How do you get a nanobody to hold a surface where acidic side chains sit among small and greasy ones? Carboxylates need polar partners if they are to be buried, while the hydrocarbon beside them is best kept away from water. That is the problem posed by this largely helical site on a phosphotransferase system EIIB protein from Arcanobacterium.

The target sequence is: MNELAEDFVLGLGGAENIIEAVPAYTRIRIEVGSIGAVNEDLLRAAGAHGVVRQKHYIQLIVGPSADELARAICDLIVA

The starting nanobody is: QVQLVESGGGLVQAGGSLRLSCAASGSIPSKNIKGWYRQAPGKERELVAAILISGNTVYADSVKGRFTISRDNAKNTVYLQMNSLKPEDTAVYYCNFNFLRRVGGLPPAEEYWGKGTPVTVSS

Predicted complex (target, then binder):
């Protein structure tokens, strides 16, 4: 999980680009500083089944581990 | 200063094979994402294959079953074995390294690209 979360943080443009990550069901809703810094190819490679832009947010469709992954991402951006 | 040095490109006939290598010089974190991208004339650069920190791999649909990405983390090197090459694989191939570098505060993502190595597949 920790290495997978690192992959997602890199795909999201680094810890400094992630403002918030909130899980819901099989998705994680991520508020980012710059959408341009998000690398969708890397997010899909890390395991995102889908990447959806919603105004100022990115929704990652990741499946049943969404809660655990969102927590791991949040732990990386406060460290 | 990080520099990526690619090798292994060239001219090959359809059905042939090439093995690309890319090594990073300089100090980089041991945890990094390594990838291969390609750009054909008049087209946008596209992901060919990547191997992630987790060990997960991804391939473009057009290369699945023909290309294999691998890495040697101790040497900060990534490889792309390209088999059953087709004229459509003709492009400049670029290696790419992504990592988090801690330089105080929140760790920024750092991205480095090689200069590219041309691959031409003749029919």
């Amino acid at each position: 999980m920790n290495e997978l979360a690192e992959d997602f943080v890199l795909g999201l443009g680094g810890a400094e680009n992630i403002i918030e990550a909130v899980p819901a069901y099989t998705r994680i809703r991520i508020e980012v500083g710059s959408i341009g810094a998000v690398n969708e190819d890397l997010l899909r490679a890390a395991g995102a089944h889908g990447v959806v832009r919603q105004k100022h947010y990115i929704q990652l469709i990741v499946g049943p581990s969404a809660d655990e992954l969102a927590r791991a991402i949040c732990d990386l951006i406060v460290a | 200063q990080v520099q990526l040095v690619e090798s292994g490109g060239g001219l090959v006939q359809a059905g042939g094979s090439l093995r690309l290598s890319c090594a990073a010089s300089g100090s980089i974190p041991s945890k990094n994402i390594k990838g291969w991208y390609r750009q054909a004339p008049g087209k946008e650069r596209e992901l060919v294959a990547a191997i992630l920190i987790s060990g997960n791999t991804v391939y473009a649909d057009s290369v699945k079953g023909r290309f294999t990405i691998s890495r040697d983390n101790a040497k900060n090197t990534v490889y792309l074995q390209m088999n059953s090459l087709k004229p459509e694989d003709t492009a400049v191939y670029y290696c790419n390294f992504n990592f988090l570098r801690r330089v105080g505060g929140l760790p920024p993502a750092e991205e480095y690209w090689g200069k590219g190595t041309p691959v031409t597949v003749s029919s």

Nothing here is measured in a lab: every structure and every outcome comes from computational prediction. Numbering runs sequentially along each chain, without antibody-specific conventions.

At the outset, the binder's CDR1 and CDR2 lie against the target's first helix and the patch from Asp41 to Ala46, while CDR3 reaches Val9, Leu10, Ala15, Glu16 and Ile77. Each mutant is built on the incumbent, meaning the best design so far, and compared with it.

The Leu52Phe/Asn98Ser mutant's engagement with the target likely fades. In CDR2, Phe52 keeps leucine's contacts with target Asp7, Ala45 and Ala46 and adds Leu42. In CDR3, Asn98 only grazes target Leu10 and Leu42, and serine retreats from the latter. The ring may be too bulky or the serine too small, but the pair cannot be separated. The starting design stays.

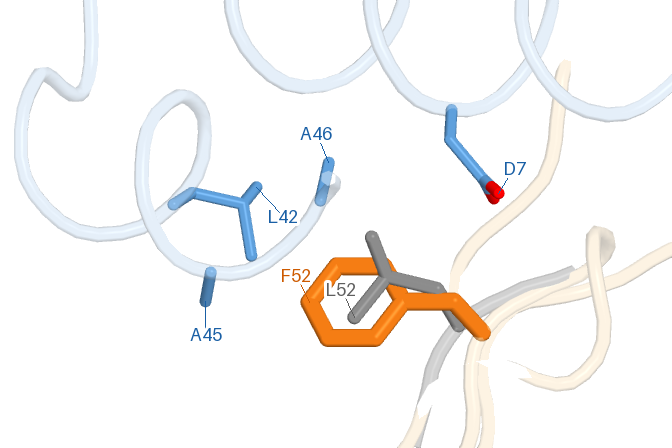
Leu52Phe beside target Asp7, Leu42, Ala45 and Ala46, with the old side chain gray, the new one orange and target residues blue. The close-ups each come from a single predicted structure, whose polar contacts are dashed; the text follows the consensus of the predictions, so the two can differ.

If we introduce Asn56Gly/Arg101Lys/Leu106Met, we can expect steady binding. Asn56 in CDR2 only skims the target, and neither residue at CDR3 position 101 makes a lasting contact, so there is probably little to lose at either. Met106 still rests on target Ala15 and Glu16 but gives up Ile77, while binder Leu100 picks up Glu6. None of these mutations is kept.

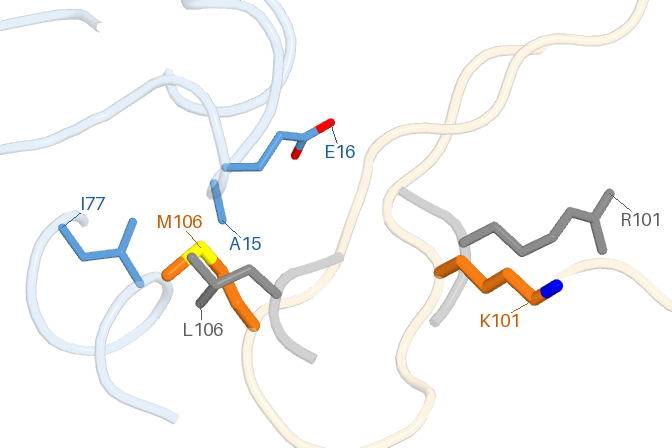
Leu106Met and Arg101Lys, with target Ala15, Glu16 and Ile77.

The predicted grip of Ile53Phe/Pro107Val loosens drastically, and the model no longer places the binder with confidence. In the incumbent, CDR2's Ile53 lies against target Glu3, Glu6, Asp7 and Leu10, with its backbone hydrogen bonded to Asp7. CDR3's Pro107 sits on target Ala15 and shares a main-chain hydrogen bond with it. Disturbing either anchor could explain the result, and both mutations are dropped.

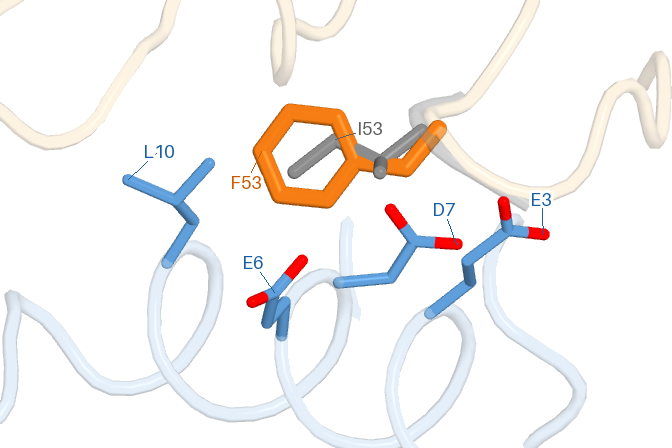
Ile53Phe, with target Glu3, Glu6, Asp7 and Leu10.

With Val58Leu/Ala109Ile, engagement likely remains steady. Leu58 in CDR2 trades target Ala45 for Asp41, and Ile109 in CDR3 settles onto Leu10, Gly13 and Gly14, which alanine only brushes. Among other shifts, binder Ile33 leaves target Asp7 and Pro107 loses its hydrogen bond to Ala15. Gains and losses may simply cancel, and the incumbent stands.

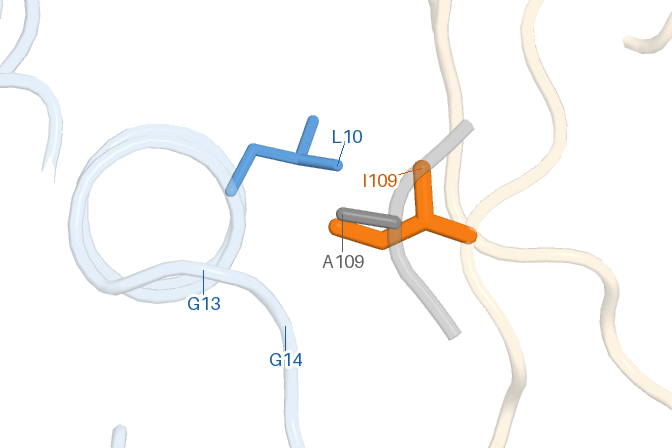
Ala109Ile, with target Leu10, Gly13 and Gly14.

Introduce Ile33Met/Asn98Tyr/Phe99Tyr, and the forecast is unchanged binding. Met33 covers the same target residues as the CDR1 isoleucine: Asp7, Leu10 and Leu42. Tyr98 is long enough to lean on Leu10 and Leu42 and hydrogen bond to the Leu10 backbone, while position 99 stays peripheral. Binder Ile53 slips off target Asp7, which may offset the added contact. The starting design remains the incumbent.

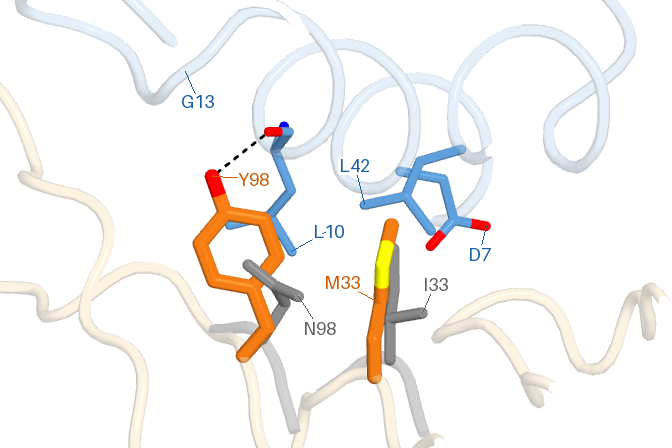
Ile33Met and Asn98Tyr, with target Asp7, Leu10, Gly13 and Leu42.

The modelled grip of Leu106His/Pro108Val tightens. The contacts do not readily explain this: His106 abandons leucine's packing against target Ala15, Glu16 and Ile77, and Val108 grazes Glu16 just as proline does. Binder Asn56 gains a hydrogen bond to the target's Ala45 backbone, while Pro107 loses its bond to Ala15. Removing a proline may let CDR3 relax, but that is a guess. This mutant becomes the incumbent.

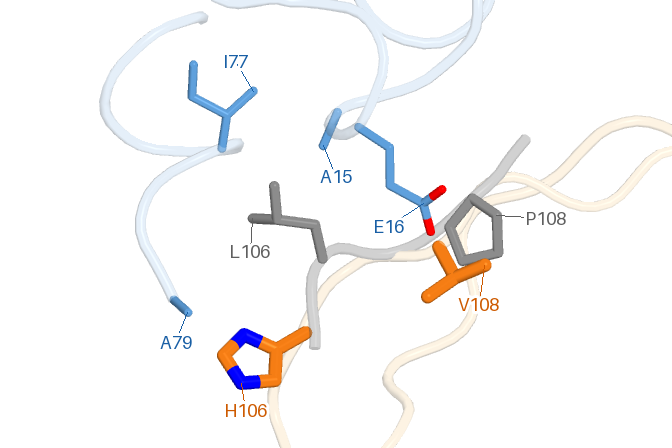
Leu106His and Pro108Val, with target Ala15, Glu16, Ile77 and Ala79.

The Ile53His mutant's engagement likely fades severely, with no dependable pose predicted. This time the mutation stands alone, so the loss belongs to position 53. Isoleucine fits against target Glu3, Glu6 and Asp7, presumably using their hydrocarbon stems, while its backbone bonds to Asp7. Histidine might look a natural partner for acids, but a flat, polar ring seems unable to reproduce that fit. Ile53 stays.

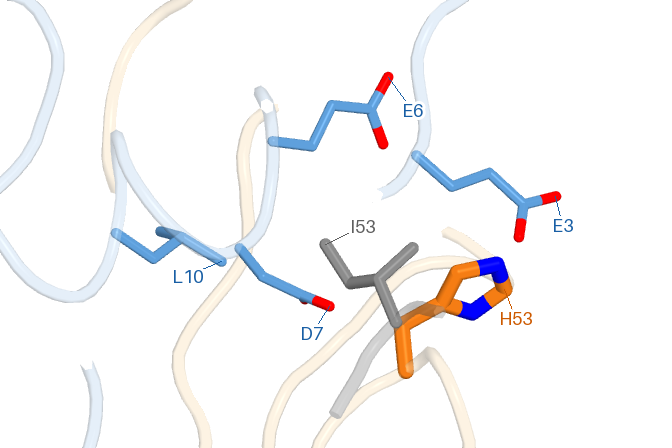
Ile53His, with target Glu3, Glu6, Asp7 and Leu10.

If we introduce Ser54Asn/Arg102Ile, we should expect looser binding. Ser54 in CDR2 hydrogen bonds to target Asp7 through both its backbone and its hydroxyl, whereas asparagine keeps only the backbone interaction. In CDR3, Ile102 loses arginine's faint touch on target Leu76, and Pro107 comes off Ala15. I suspect the missing hydroxyl, since a partly covered carboxylate needs donors, though it is not tested alone. Neither mutation is kept.

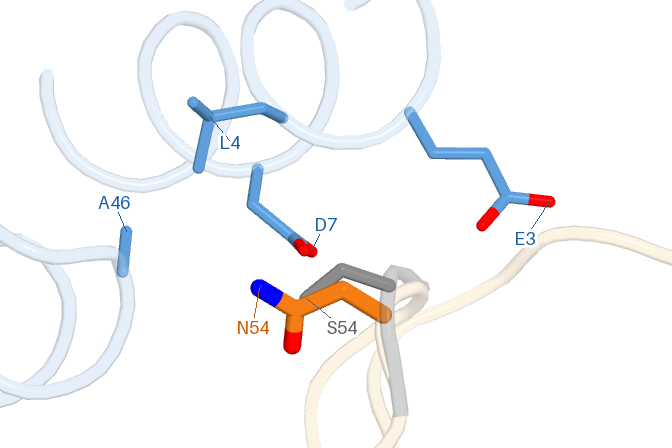
Ser54Asn, with target Glu3, Leu4, Asp7 and Ala46.

With Pro107Asn, the predicted grip tightens. Proline only rests against target Ala15, while asparagine hydrogen bonds to the backbone of Leu76, near the end of the target's last helix. Helix ends often leave carbonyls short of partners, and an amide is well suited to supply one, which is a plausible source of the gain. Asn107 joins His106 and Val108 in the incumbent.

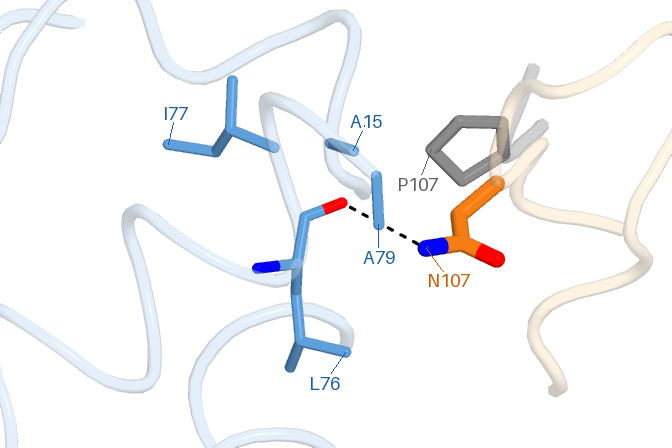
Pro107Asn, with target Ala15, Leu76, Ile77 and Ala79.

The Val58Thr/His106Leu mutant's engagement likely holds level. Threonine has much the same shape as valine and keeps its seat on target Ala45. Position 106 exchanges a glancing contact with Ala79 for one with Ile77. New main-chain hydrogen bonds link binder Gly105 to target Ala79 and binder Asn107 to target Ala15, yet they bring no clear benefit here. The incumbent is unchanged.

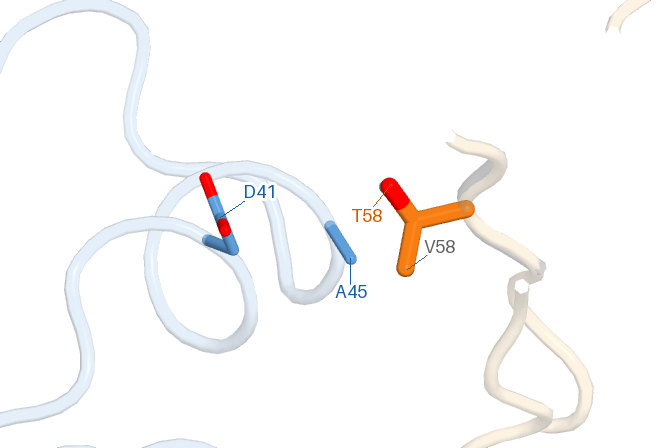
Val58Thr, with target Asp41 and Ala45.

Introduce Ile53Leu alone, and the model expects looser binding. Leucine preserves the backbone bond to target Asp7 and the packing against Glu6 and Asp7, but lets go of Glu3. Binder Leu100 reaching Glu6 does not make up the difference. These side chains are isomers, so the position apparently cares about shape, perhaps isoleucine's branch close to the backbone, as well as greasiness. Ile53 is retained.

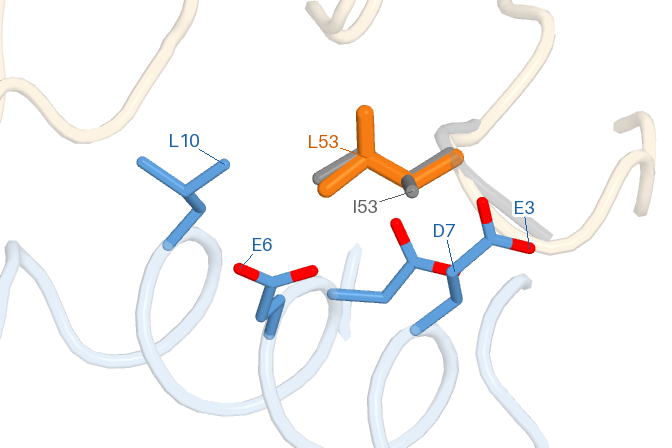
Ile53Leu, with target Glu3, Glu6, Asp7 and Leu10.

The computed grip of Val58Leu/Leu100Glu/Gly105Ser neither tightens nor loosens. Leu58 spans target Asp41 and Ala45, and Ser105 loses glycine's slight touch on Ala79. Glu100 leaves the greasy Val9 and Leu10 to lie on Gly14 and hydrogen bond to the Ala15 backbone. That alternative foothold may explain why a new charge is tolerated, even with binder Asn107 losing its bond to Leu76. Nothing is carried forward.

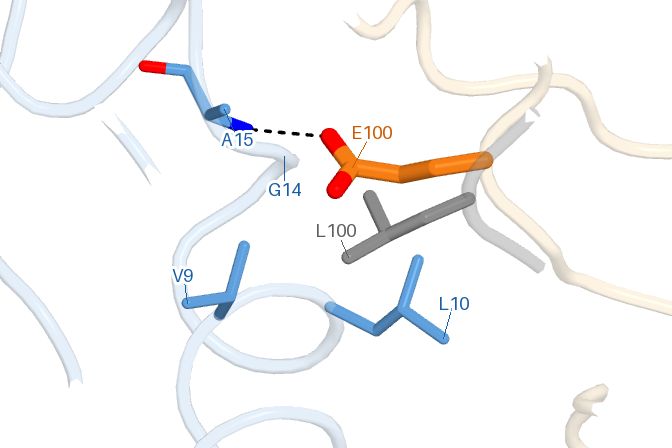
Leu100Glu, with target Val9, Leu10, Gly14 and Ala15.

The Asn98Leu/Arg102Pro/His106Leu mutant's engagement likely intensifies. Leu98 sits against target Leu10, which asparagine only grazes. Pro102 replaces arginine's hydrogen bond to the Ala79 backbone with packing on that residue, and Leu106 rests on Ile77. Main-chain hydrogen bonds also join binder Gly105 to Ala79 and Asn107 to Ala15 and Ile77.

Nonpolar contact and a stiffer loop could both help. Since His106Leu brings no gain alongside Val58Thr, the other mutations or the combination probably matter. All three enter the incumbent.

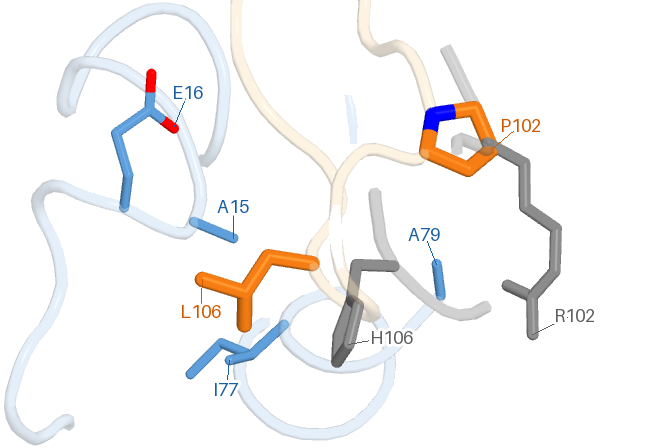
His106Leu and Arg102Pro, with target Ala15, Glu16, Ile77 and Ala79.

If we introduce Ser54Tyr/Leu106Lys, predicted binding gets looser. Tyr54 reaches target Glu6 with a hydrogen bond and still contacts Glu3, but forfeits serine's bonding to Asp7 and its contact with Leu4. Lys106 merely skims Ala15, Ile77 and Ala79, and binder Ile53 trades Glu3 for Asp7. As with Asn54, losing the serine's link to Asp7 accompanies a worse result, although lysine may share the blame. The incumbent stays.

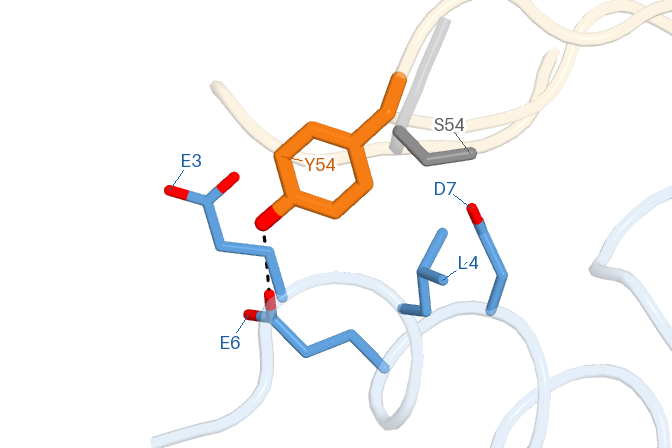
Ser54Tyr, with target Glu3, Leu4, Glu6 and Asp7.

For Gly105Met, the modelled grip holds where it is. The main-chain hydrogen bond to target Ala79 survives, and neighboring binder Leu106 adds contacts with Ala15 and Glu16. Position 105 seems to work through its backbone, leaving the side chain little to do. Glycine is kept.

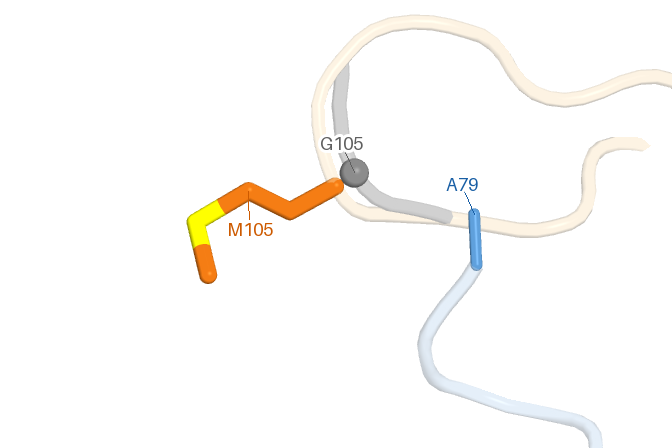
Gly105Met, with target Ala79.

The Asn56Phe/Leu100Phe mutant's engagement likely fades. Phe56 touches target Leu4 but cannot make asparagine's hydrogen bond to the Ala45 backbone. Phe100 keeps Val9 and Leu10 and extends to Glu6, which binder Ile53 now loses. Framework Tyr37 gains a hydrogen bond to target Asn39, apparently too little to compensate. Since glycine at 56 and glutamate at 100 are tolerated in earlier mutants, crowding by one or both rings is a reasonable suspicion. Both are discarded.

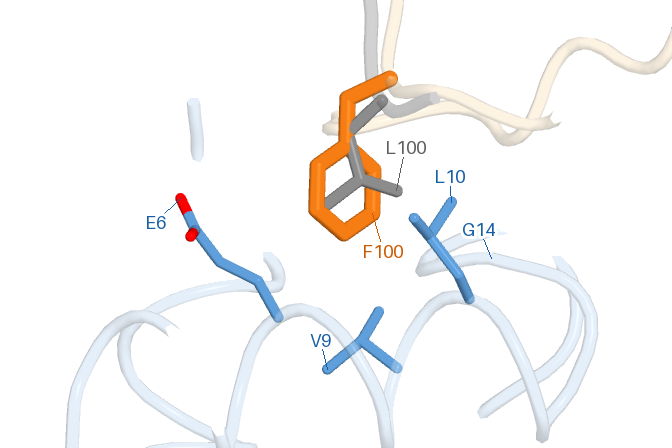
Leu100Phe, with target Glu6, Val9, Leu10 and Gly14.

The best design overall is therefore Asn98Leu/Arg102Pro/Pro107Asn/Pro108Val relative to the start, with position 106 back at leucine. It has a confidently modelled interface and is predicted to bind far better than the starting nanobody.

Its sequence is: QVQLVESGGGLVQAGGSLRLSCAASGSIPSKNIKGWYRQAPGKERELVAAILISGNTVYADSVKGRFTISRDNAKNTVYLQMNSLKPEDTAVYYCNFLFLRPVGGLNVAEEYWGKGTPVTVSS

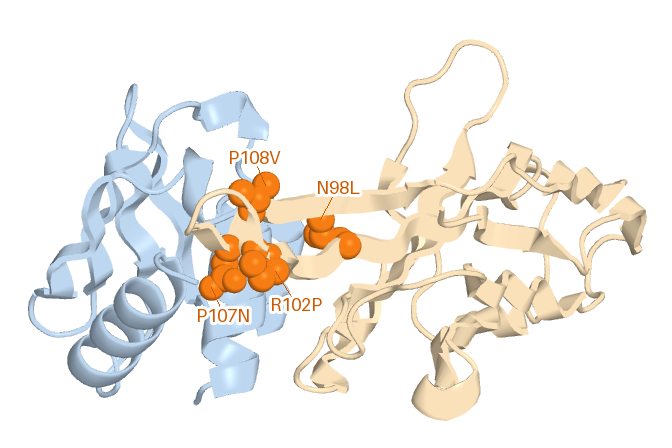
The whole final complex, with the target pale blue, the binder pale orange and side chains that differ from the start as orange spheres.

So what does this target want? At its acidic first helix, the predictions favor a precisely shaped CDR2: isoleucine at binder position 53, and serine at 54 offering its backbone and hydroxyl to target Asp7. Binder Lys31 supplies a salt bridge to Glu6, though it is never varied. Around target Leu10, Leu42 and Ala45, the favored design uses aliphatic side chains at binder positions 33, 52, 58, 98 and 100, with some latitude at 33, 58 and 100.

At the target's C-terminal end, the predictions favor a CDR3 that pairs with exposed backbone. Asparagine at 107 is the one improvement shown in isolation. Pro102 against Ala79, Leu106 against Ile77 and Val108 against Glu16 are supported only in combination, and position 105 mainly needs its main chain.

The predictions argue against replacing Ile53, even with leucine, and against enlarging Ser54. They also suggest caution with phenylalanine at 52, 56 or 100, although each is tried only alongside another mutation. Extra contact alone often brings no predicted gain, so preserve the CDR2 fit and look for improvements in CDR3.